# Mutations in a minibinder against a bacterial DUF4625 domain-containing protein

The target was a bacterial DUF4625 domain-containing protein.

Target sequence: MIRVANKAVFSLLALLSLAACSGENEEEKDMEKPVITDAGITANPIDCQVYRRGDVIPFQYVFQDNKALGSYNIEIHNNFDHHTHGTSATDCPLDAKKAPVKAWVYNQDFSIPAGTKTFTGRQDIRIPADIDAGDYHFMIRLTDATGWQELKAMSIKIVE

Starting binder sequence: QQDQDQYYYYEDEDRGYYIYYFPQNNRFILYFDGQFQNFRARGDRLYAYDDDGRPYEYDVDLRRPMEEYERFVDRYYVDQ

In silico complex, binder last:
Amino acid sequence: MIRVANKAVFSLLALLSLAACSGENEEEKDMEKPVITDAGITANPIDCQVYRRGDVIPFQYVFQDNKALGSYNIEIHNNFDHHTHGTSATDCPLDAKKAPVKAWVYNQDFSIPAGTKTFTGRQDIRIPADIDAGDYHFMIRLTDATGWQELKAMSIKIVE
Amino acid sequence: QQDQDQYYYYEDEDRGYYIYYFPQNNRFILYFDGQFQNFRARGDRLYAYDDDGRPYEYDVDLRRPMEEYERFVDRYYVDQ
């Protein structure tokens, strides 16, 4: 009985040693979300940005991570009901609430080259000419190579 | 053609939720009560992130998309 426990204790100690190393790395990953910034560029969109139907959004932001970047996602959806994502600018003037008729929905993934620590994401995003004008949220989801994600949510307005 | 505009749409009026599926990216958007949640599908799993940016995943069978969409929505809102 004790010899079986000793064998399990040695195996457990070896596992705990590996878990301690992994736990330390996981703690560093948990504290090191990637960063969405405008360093050295003119970011687009900025909060409260106004576009017209049929415009091209000249998206650009700088992405940074201590280890390595993974990918990013851009999502656009209507805010005709004035919901919040907890990080939007609250000072943007909003139109009166309304029900969508043909609201725009956009959701695209983009890769970042493996091993990259700093990357400028640029995309030309065409706004359809035949969608509902009004208030929208612009969401950027930046994922690093270790699986952590940062979210930036902005309010934009599409007129006409 | 704008590939980002292609999606399938499902609405459950009785439960008040909408599902958008984007096949080119294998992404889902779930809308309920003013909340949009964005999931990435890969294989038989859905991936999402909590408010702290921590990843989590669900195991779903995407061979039956409409049945799996309904099961996913029910499971997700019960677990929230």
């Amino acid at each position: 009985m004790i010899r079986v426990a000793n064998k399990a204790v040695f195996s457990l100690l070896a596992l705990l040693s590996l878990a301690a190393c992994s736990g330390e790395n996981e703690e560093e990953k948990d504290m090191e979300k990637p960063v969405i910034t405008d360093a050295g560029i003119t970011a687009n969109p900025i909060d409260c940005q106004v576009y017209r139907r049929g415009d091209v959004i000249p998206f650009q932001y700088v992405f940074q991570d201590n280890k390595a970047l993974g990918s990013y996602n851009i999502e656009i959806h209507n805010n005709f009901d004035h919901h919040t994502h907890g990080t939007s600018a609250t000072d943007c003037p909003l139109d009166a609430k309304k029900a969508p008729v043909k609201a725009w929905v956009y959701n695209q993934d983009f890769s970042i080259p493996a091993g990259t620590k700093t990357f400028t994401g640029r995309q030309d995003i065409r706004i359809p000419a035949d969608i509902d004008a009004g208030d929208y949220h612009f969401m950027i989801r930046l994922t690093d190579a270790t699986g952590w994600q940062e979210l930036k949510a902005m309010s934009i307005k599409i007129v006409e | 053609q704008q590939d980002q505009d292609q999606y399938y749409y499902y609405e459950d009026e009785d439960r008040g939720y909408y599902i958008y599926y984007f096949p080119q990216n294998n992404r889902f958007i779930l809308y309920f009560d003013g909340q949009f949640q964005n999931f990435r599908a890969r294989g038989d799993r859905l991936y999402a992130y909590d408010d702290d940016g921590r990843p989590y995943e669900y195991d779903v069978d995407l061979r039956r998309p409409m049945e799996e969409y309904e099961r996913f929505v029910d499971r997700y809102y019960v677990d929230q």

All structures and outcomes described here were computational predictions, not laboratory measurements.

## Q4F and N38R

The predicted effect of Q4F with N38R on affinity was strongly detrimental. In the starting binder, loop residue Q4 lay against target Y106, while N38 on strand 4 hydrogen-bonded to target E75 and N107 and touched R141. The variant could not be placed reliably, so neither mutation could be singled out. The starting binder remained the parent sequence.

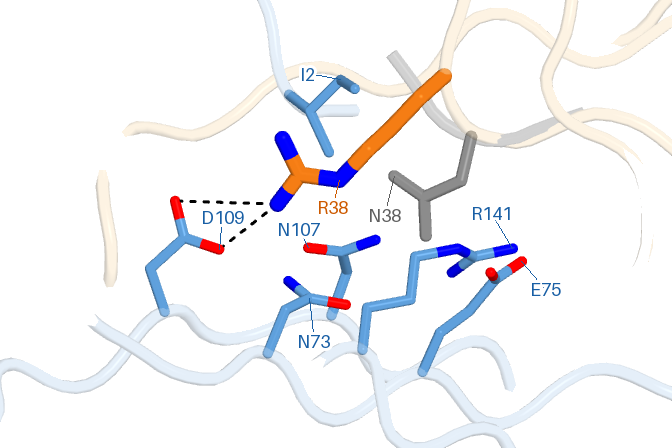
Binder N38R near target N73, E75, N107, D109 and R141, with the old side chain gray, the new one orange and target residues blue. Here and below, any dashes link polar atoms that lie close in one sampled model; the description keeps to bonds found in a majority of the models.

## N38W and Y49I

Predicted binding after N38W and Y49I was greatly reduced. The mutations replaced the binder's hydrogen-bonding N38 and its strand 5 tyrosine, which had rested on target Q149. No dependable complex emerged, possibly because tryptophan was too bulky for the polar site around position 38.

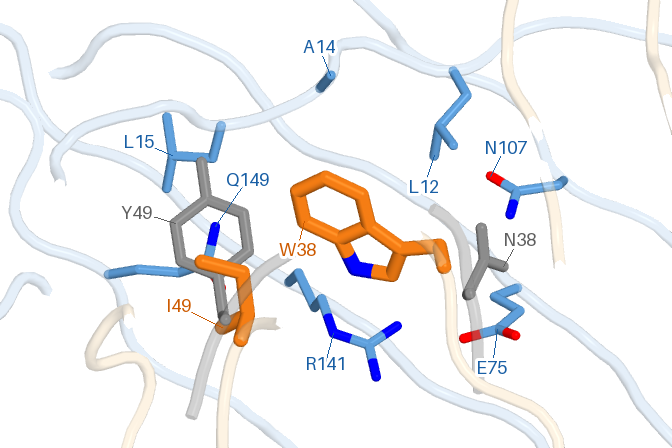
Binder N38W and Y49I, with target residues including E75, N107, R141 and Q149.

## N38Y and P55F

The computed effect of N38Y with P55F was strongly negative. Binder P55, on strand 6, had only grazed target G147, whereas N38 had hydrogen bonds to lose. That made N38Y the likelier cause, although the variant gave no trustworthy pose to inspect.

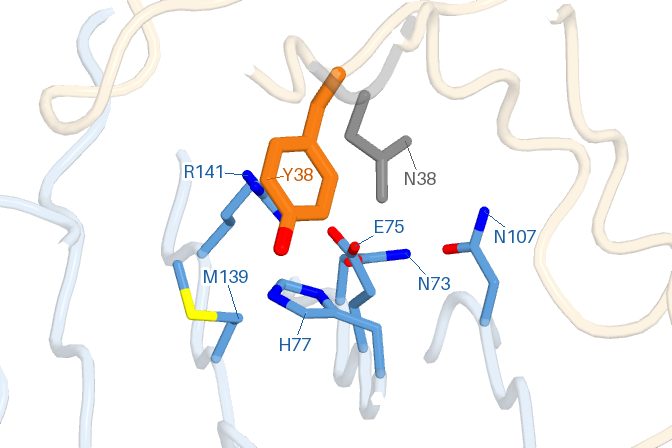
Binder N38Y overlaid on the parent pose, near target N73, E75, N107 and R141.

## N25H and G53L

Modelled with the target, the N25H and G53L variant appeared a much weaker binder. Binder loop residue N25 had hydrogen-bonded to the backbone of target N107, and G53 on strand 6 had paired backbone to backbone with target Q149. Either larger side chain could have disturbed these bonds, but the variant's placement was too uncertain to tell.

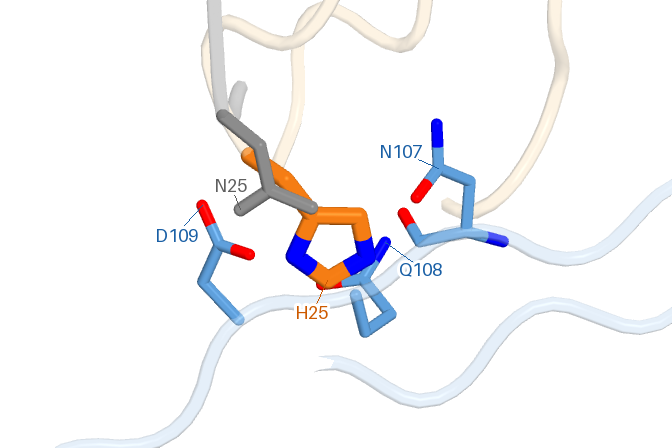
Binder N25H overlaid on the parent pose, beside target N107, Q108 and D109.

## I29L

With I29L, predicted binding went up. On binder strand 3, isoleucine had contacted target E75 and N107, and leucine kept only E75. The binder shifted, bringing its Y7 against target V105, while its N38 traded packing on target E75 for a hydrogen bond to N73. The benefit therefore seemed to come from a better fit at other positions. This variant became the parent sequence.

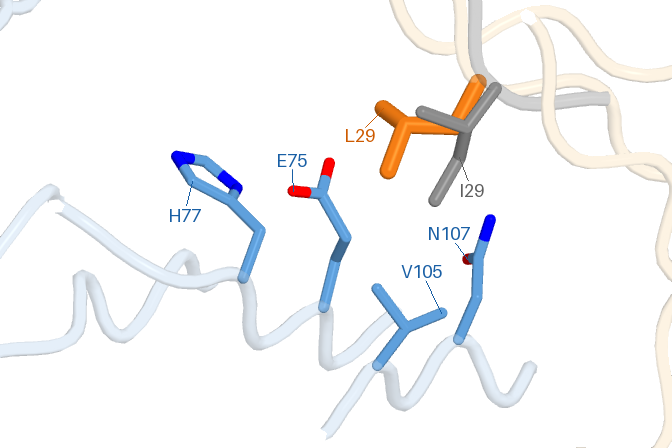
Binder I29L with target E75, H77, V105 and N107.

## F36L and D52L

Relative to the parent sequence, F36L with D52L sharply lowered the expected affinity. Binder F36, on strand 4, had packed against target H77 and H83, but leucine reached only H77, and binder N38 lost its hydrogen bond to target E75. Loop position 52 merely brushed target K33 and W148 with either residue, suggesting that the missing ring mattered more.

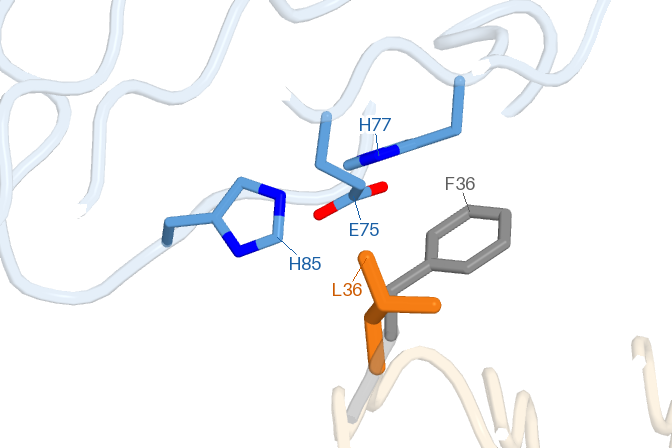
Binder F36L near target E75, H77 and H85, with the parent overlaid on the new pose.

## Y49L and G53M

The modelled effect of Y49L with G53M on affinity was detrimental. Binder L49 still touched target Q149 and also reached R141, but M53 lost the backbone hydrogen bond that glycine had made to Q149. That loss may have outweighed the new contacts from binder Q4 and F22 to target Q108 and Y106, respectively.

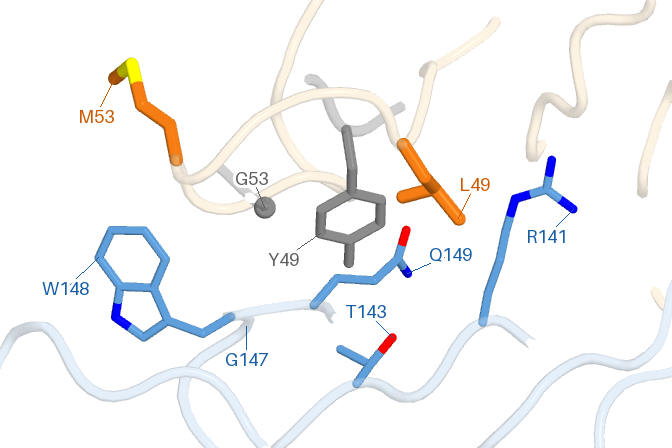
Binder Y49L and G53M with target R141, T143, G147, W148 and Q149.

## Y49T

Predicted binding after Y49T was essentially unchanged. Threonine preserved the packing against target Q149 and added a hydrogen bond to it, suggesting that a small polar residue could stand in for the aromatic ring. The mutation was not carried forward.

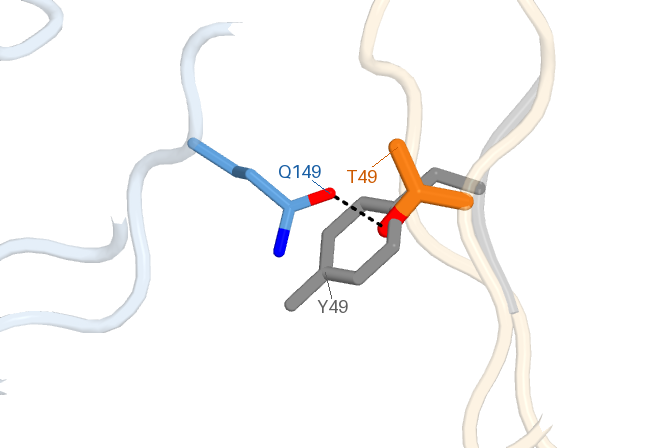
Binder Y49T beside target Q149, with the parent overlaid on the new pose.

## Q1W and N25I

The effect of Q1W with N25I on predicted binding was negative. The binder's terminal Q1 had hydrogen-bonded to target R126, whereas tryptophan found no stable partner. Binder I25 lay against target N107, Q108 and D109 but lacked asparagine's hydrogen bonds to the first two. Either loss of polar contact could have contributed.

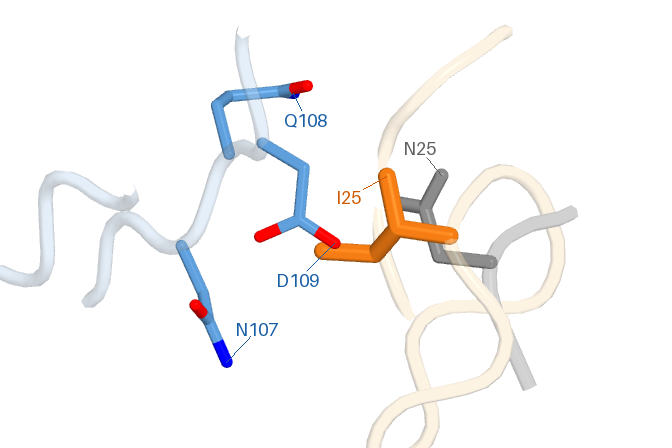
Binder N25I near target N107, Q108 and D109, with the parent overlaid on the new pose.

## L29K and Q35H

The L29K and Q35H variant was modelled as a far weaker binder. Binder L29 had packed against target E75, while Q35 on strand 4 had scarcely reached target T84. Although lysine could in principle pair with E75, no reliable complex was obtained, and the cause remained unresolved.

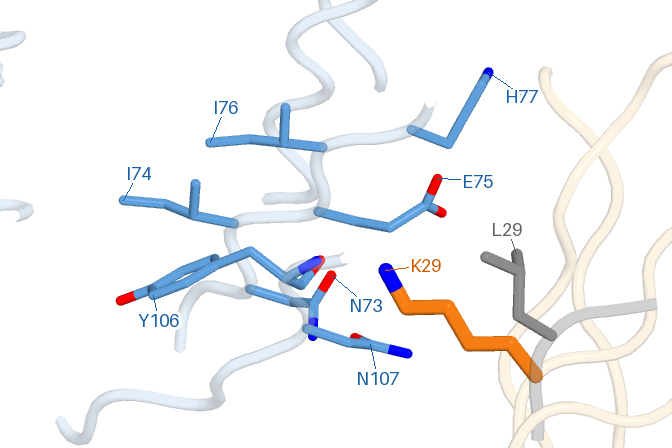
Binder L29K overlaid on the parent pose, near target N73, E75, H77 and N107.

## N38Y

With N38Y alone, predicted binding fell steeply. In the parent sequence, N38 hydrogen-bonded to target N73, E75 and N107, and its replacement left no well-defined pose. A compact amide can donate and accept hydrogen bonds close to the backbone, an arrangement that tyrosine's distant hydroxyl probably could not reproduce.

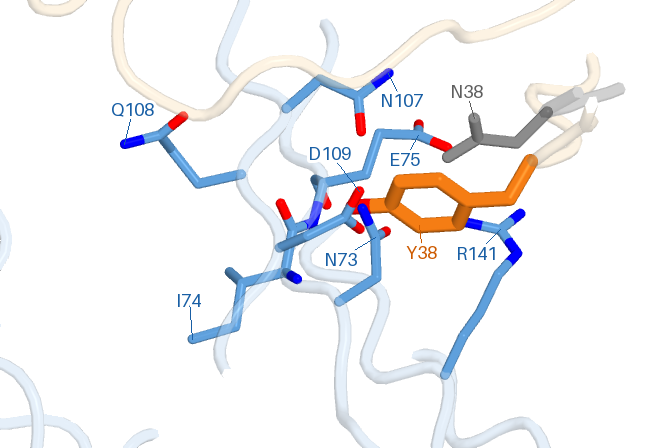
Binder N38Y overlaid on the parent pose, among target N73, E75, N107, D109 and R141.

## N38F

Compared with the parent sequence, N38F greatly lowered the computed affinity. Phenylalanine offered no side-chain hydrogen bonds to target N73, E75 or N107, and the binder again had no reliable placement. Since polar and nonpolar replacements had fared alike, excess size was a plausible common cause.

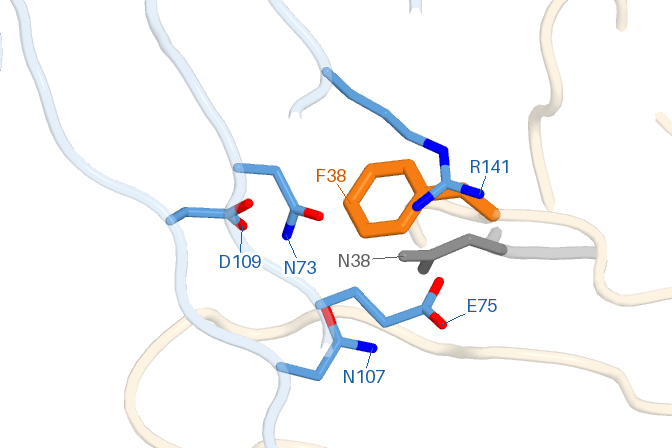
Binder N38F overlaid on the parent pose, among target N73, E75, N107, D109 and R141.

## F36D

The expected effect of F36D on affinity was severely detrimental. Aspartate hydrogen-bonded to target H77 and H85, but gave up the ring's packing against H77 and H83 and put a negative charge near target E75. The new bonds apparently could not offset the lost packing and likely repulsion.

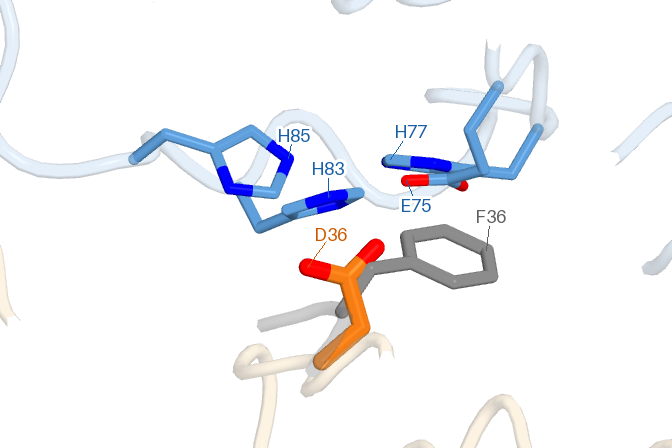
Binder F36D near target E75, H77, H83 and H85, with the parent overlaid on the new pose.

## L30M and Y49H

Predicted binding after L30M and Y49H was improved. Binder H49 stayed against target Q149 and hydrogen-bonded to both Q149 and the G147 backbone, while binder P55 settled onto target W148. Position 30, on binder strand 3, had no persistent target contact before or after. The contacts thus pointed to histidine, though neither mutation was tested alone. Both entered the parent sequence.

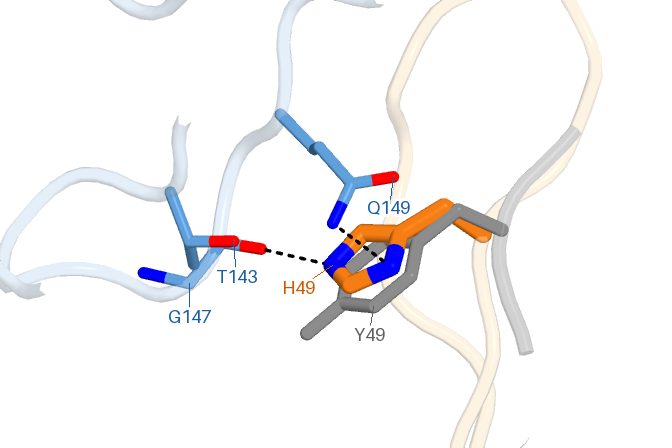
Binder Y49H near target T143, G147 and Q149, with the parent overlaid on the new pose.

## D5N and Y69F

The computed effect of D5N with Y69F on binding was strongly positive. Binder loop residue D5 had only skimmed target Q108, whereas N5 hydrogen-bonded to Q108 and the backbones of V105 and N107, and leaned on Y106. Unlike aspartate, asparagine can donate hydrogen bonds, which may have suited this exposed backbone. Binder R40 also gained a salt bridge to target D109 and binder F22 reached target Y106, although binder N25 lost its bond to the N107 backbone.

Position 69, in the binder's helix, made no lasting target contact with either residue, but an indirect contribution could not be excluded. Both mutations joined the parent sequence.

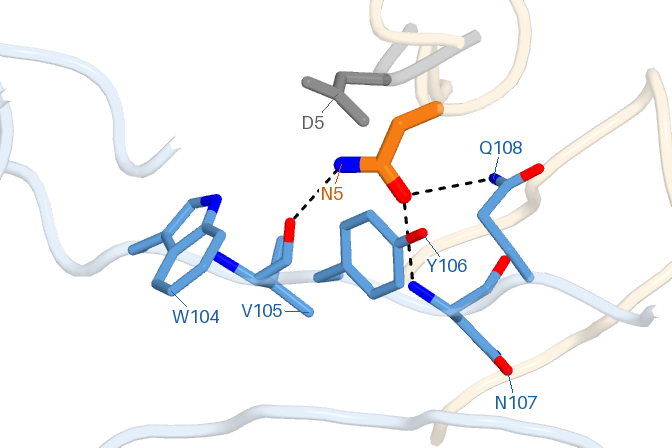
Binder D5N with target W104, V105, Y106, N107 and Q108.

## L29M

In the modelled complex, the L29M variant seemed to bind about as well as the parent sequence. Methionine retained the contact with target E75 and extended to V105 and N107. The added packing brought no evident benefit, for reasons the contacts did not reveal, and leucine was kept.

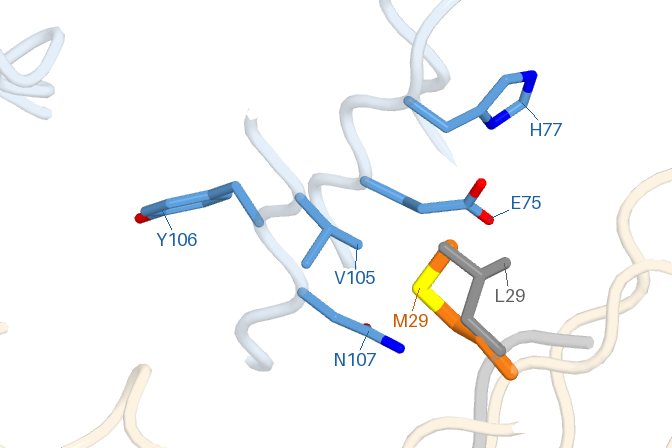
Binder L29M with target E75, H77, V105, Y106 and N107.

## F22R

With F22R, predicted binding dropped sharply. On binder strand 2, F22 had covered target V105, Y106 and N107, whereas arginine engaged Q108 instead. Binder Y7 and N25 gained hydrogen bonds in the shifted pose, but N5 lost its bond to target V105 and its packing on Y106. The phenyl ring may therefore have both supplied packing and helped position N5.

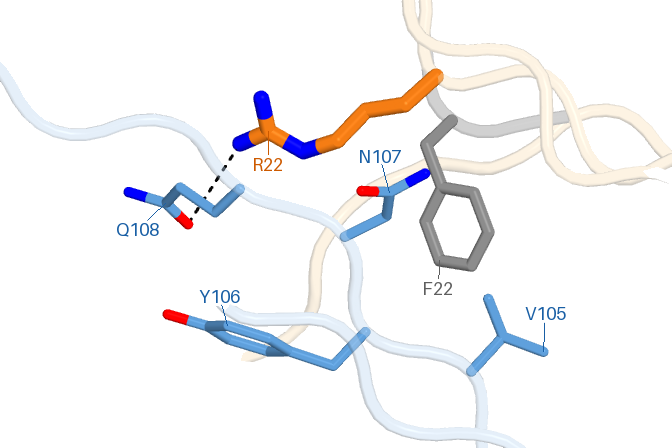
Binder F22R with target V105, Y106, N107 and Q108.

## L29V and F36A

Relative to the parent sequence, L29V with F36A lowered the predicted affinity. Binder V29 still met target E75, but A36 lost the packing on target H77 and H83 and only grazed H85. Contacts also rearranged along target V105 to D109. Removing the ring was a plausible cause, though the contacts did not explain why the penalty was milder than in the other F36 variants.

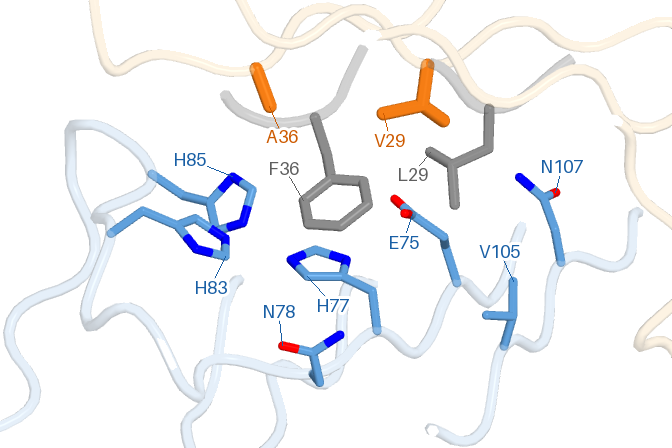
Binder L29V and F36A with target E75, H77, H83, H85, V105 and N107.

## N25E and N38R

The predicted effect of N25E with N38R on affinity was highly detrimental. Binder N25 had hydrogen-bonded to target Q108 and the D109 backbone, and binder N38 had sat against target R141. Glutamate near D109 and arginine near R141 could each have caused repulsion, but no dependable pose was available to check this.

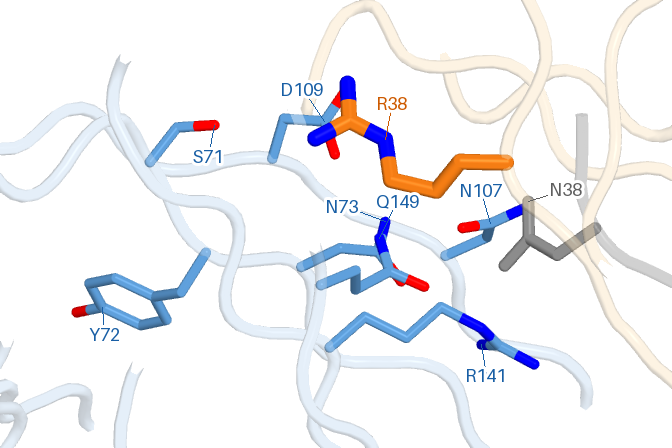
Binder N38R overlaid on the parent pose, near target S71, N73, N107, D109 and R141.

## D5N, I29L, L30M, Y49H and Y69F combined

The best design overall carried these five mutations. It had a confidently modelled interface and was predicted to bind far better than the starting binder.

Final binder sequence: QQDQNQYYYYEDEDRGYYIYYFPQNNRFLMYFDGQFQNFRARGDRLYAHDDDGRPYEYDVDLRRPMEEFERFVDRYYVDQ

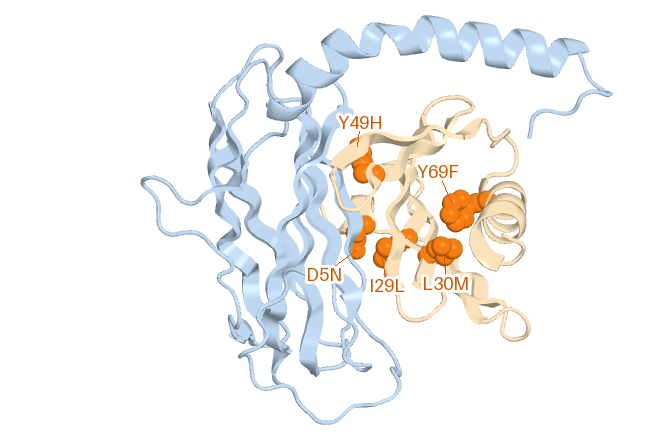
The final complex, with the target pale blue, the binder pale orange and side chains that differ from the start as orange spheres.

## What the predictions favored

The predictions favored asparagine at binder position 38, linking target N73, E75 and N107, together with phenylalanines at 36, against target H77 and H83, and at 22, over target V105 to N107. Single mutations at each of these positions were very costly. Leucine or methionine suited position 29.

Around this core, the predictions favored neutral residues that hydrogen-bonded to the target backbone: binder N5 and N25 along target V105 to D109, and binder H49 and G53 at target G147 and Q149. These preferences were less certain because they rested on paired mutations. Binder R27 and R40 formed salt bridges with target D109 but were never varied.

The changes to avoid were bulky residues at binder position 38, aspartate at 36 and arginine at 22, and probably also smaller nonpolar residues at 36 or replacement of G53. New hydrogen bonds did not rescue predicted binding when they came at the cost of either phenylalanine's packing.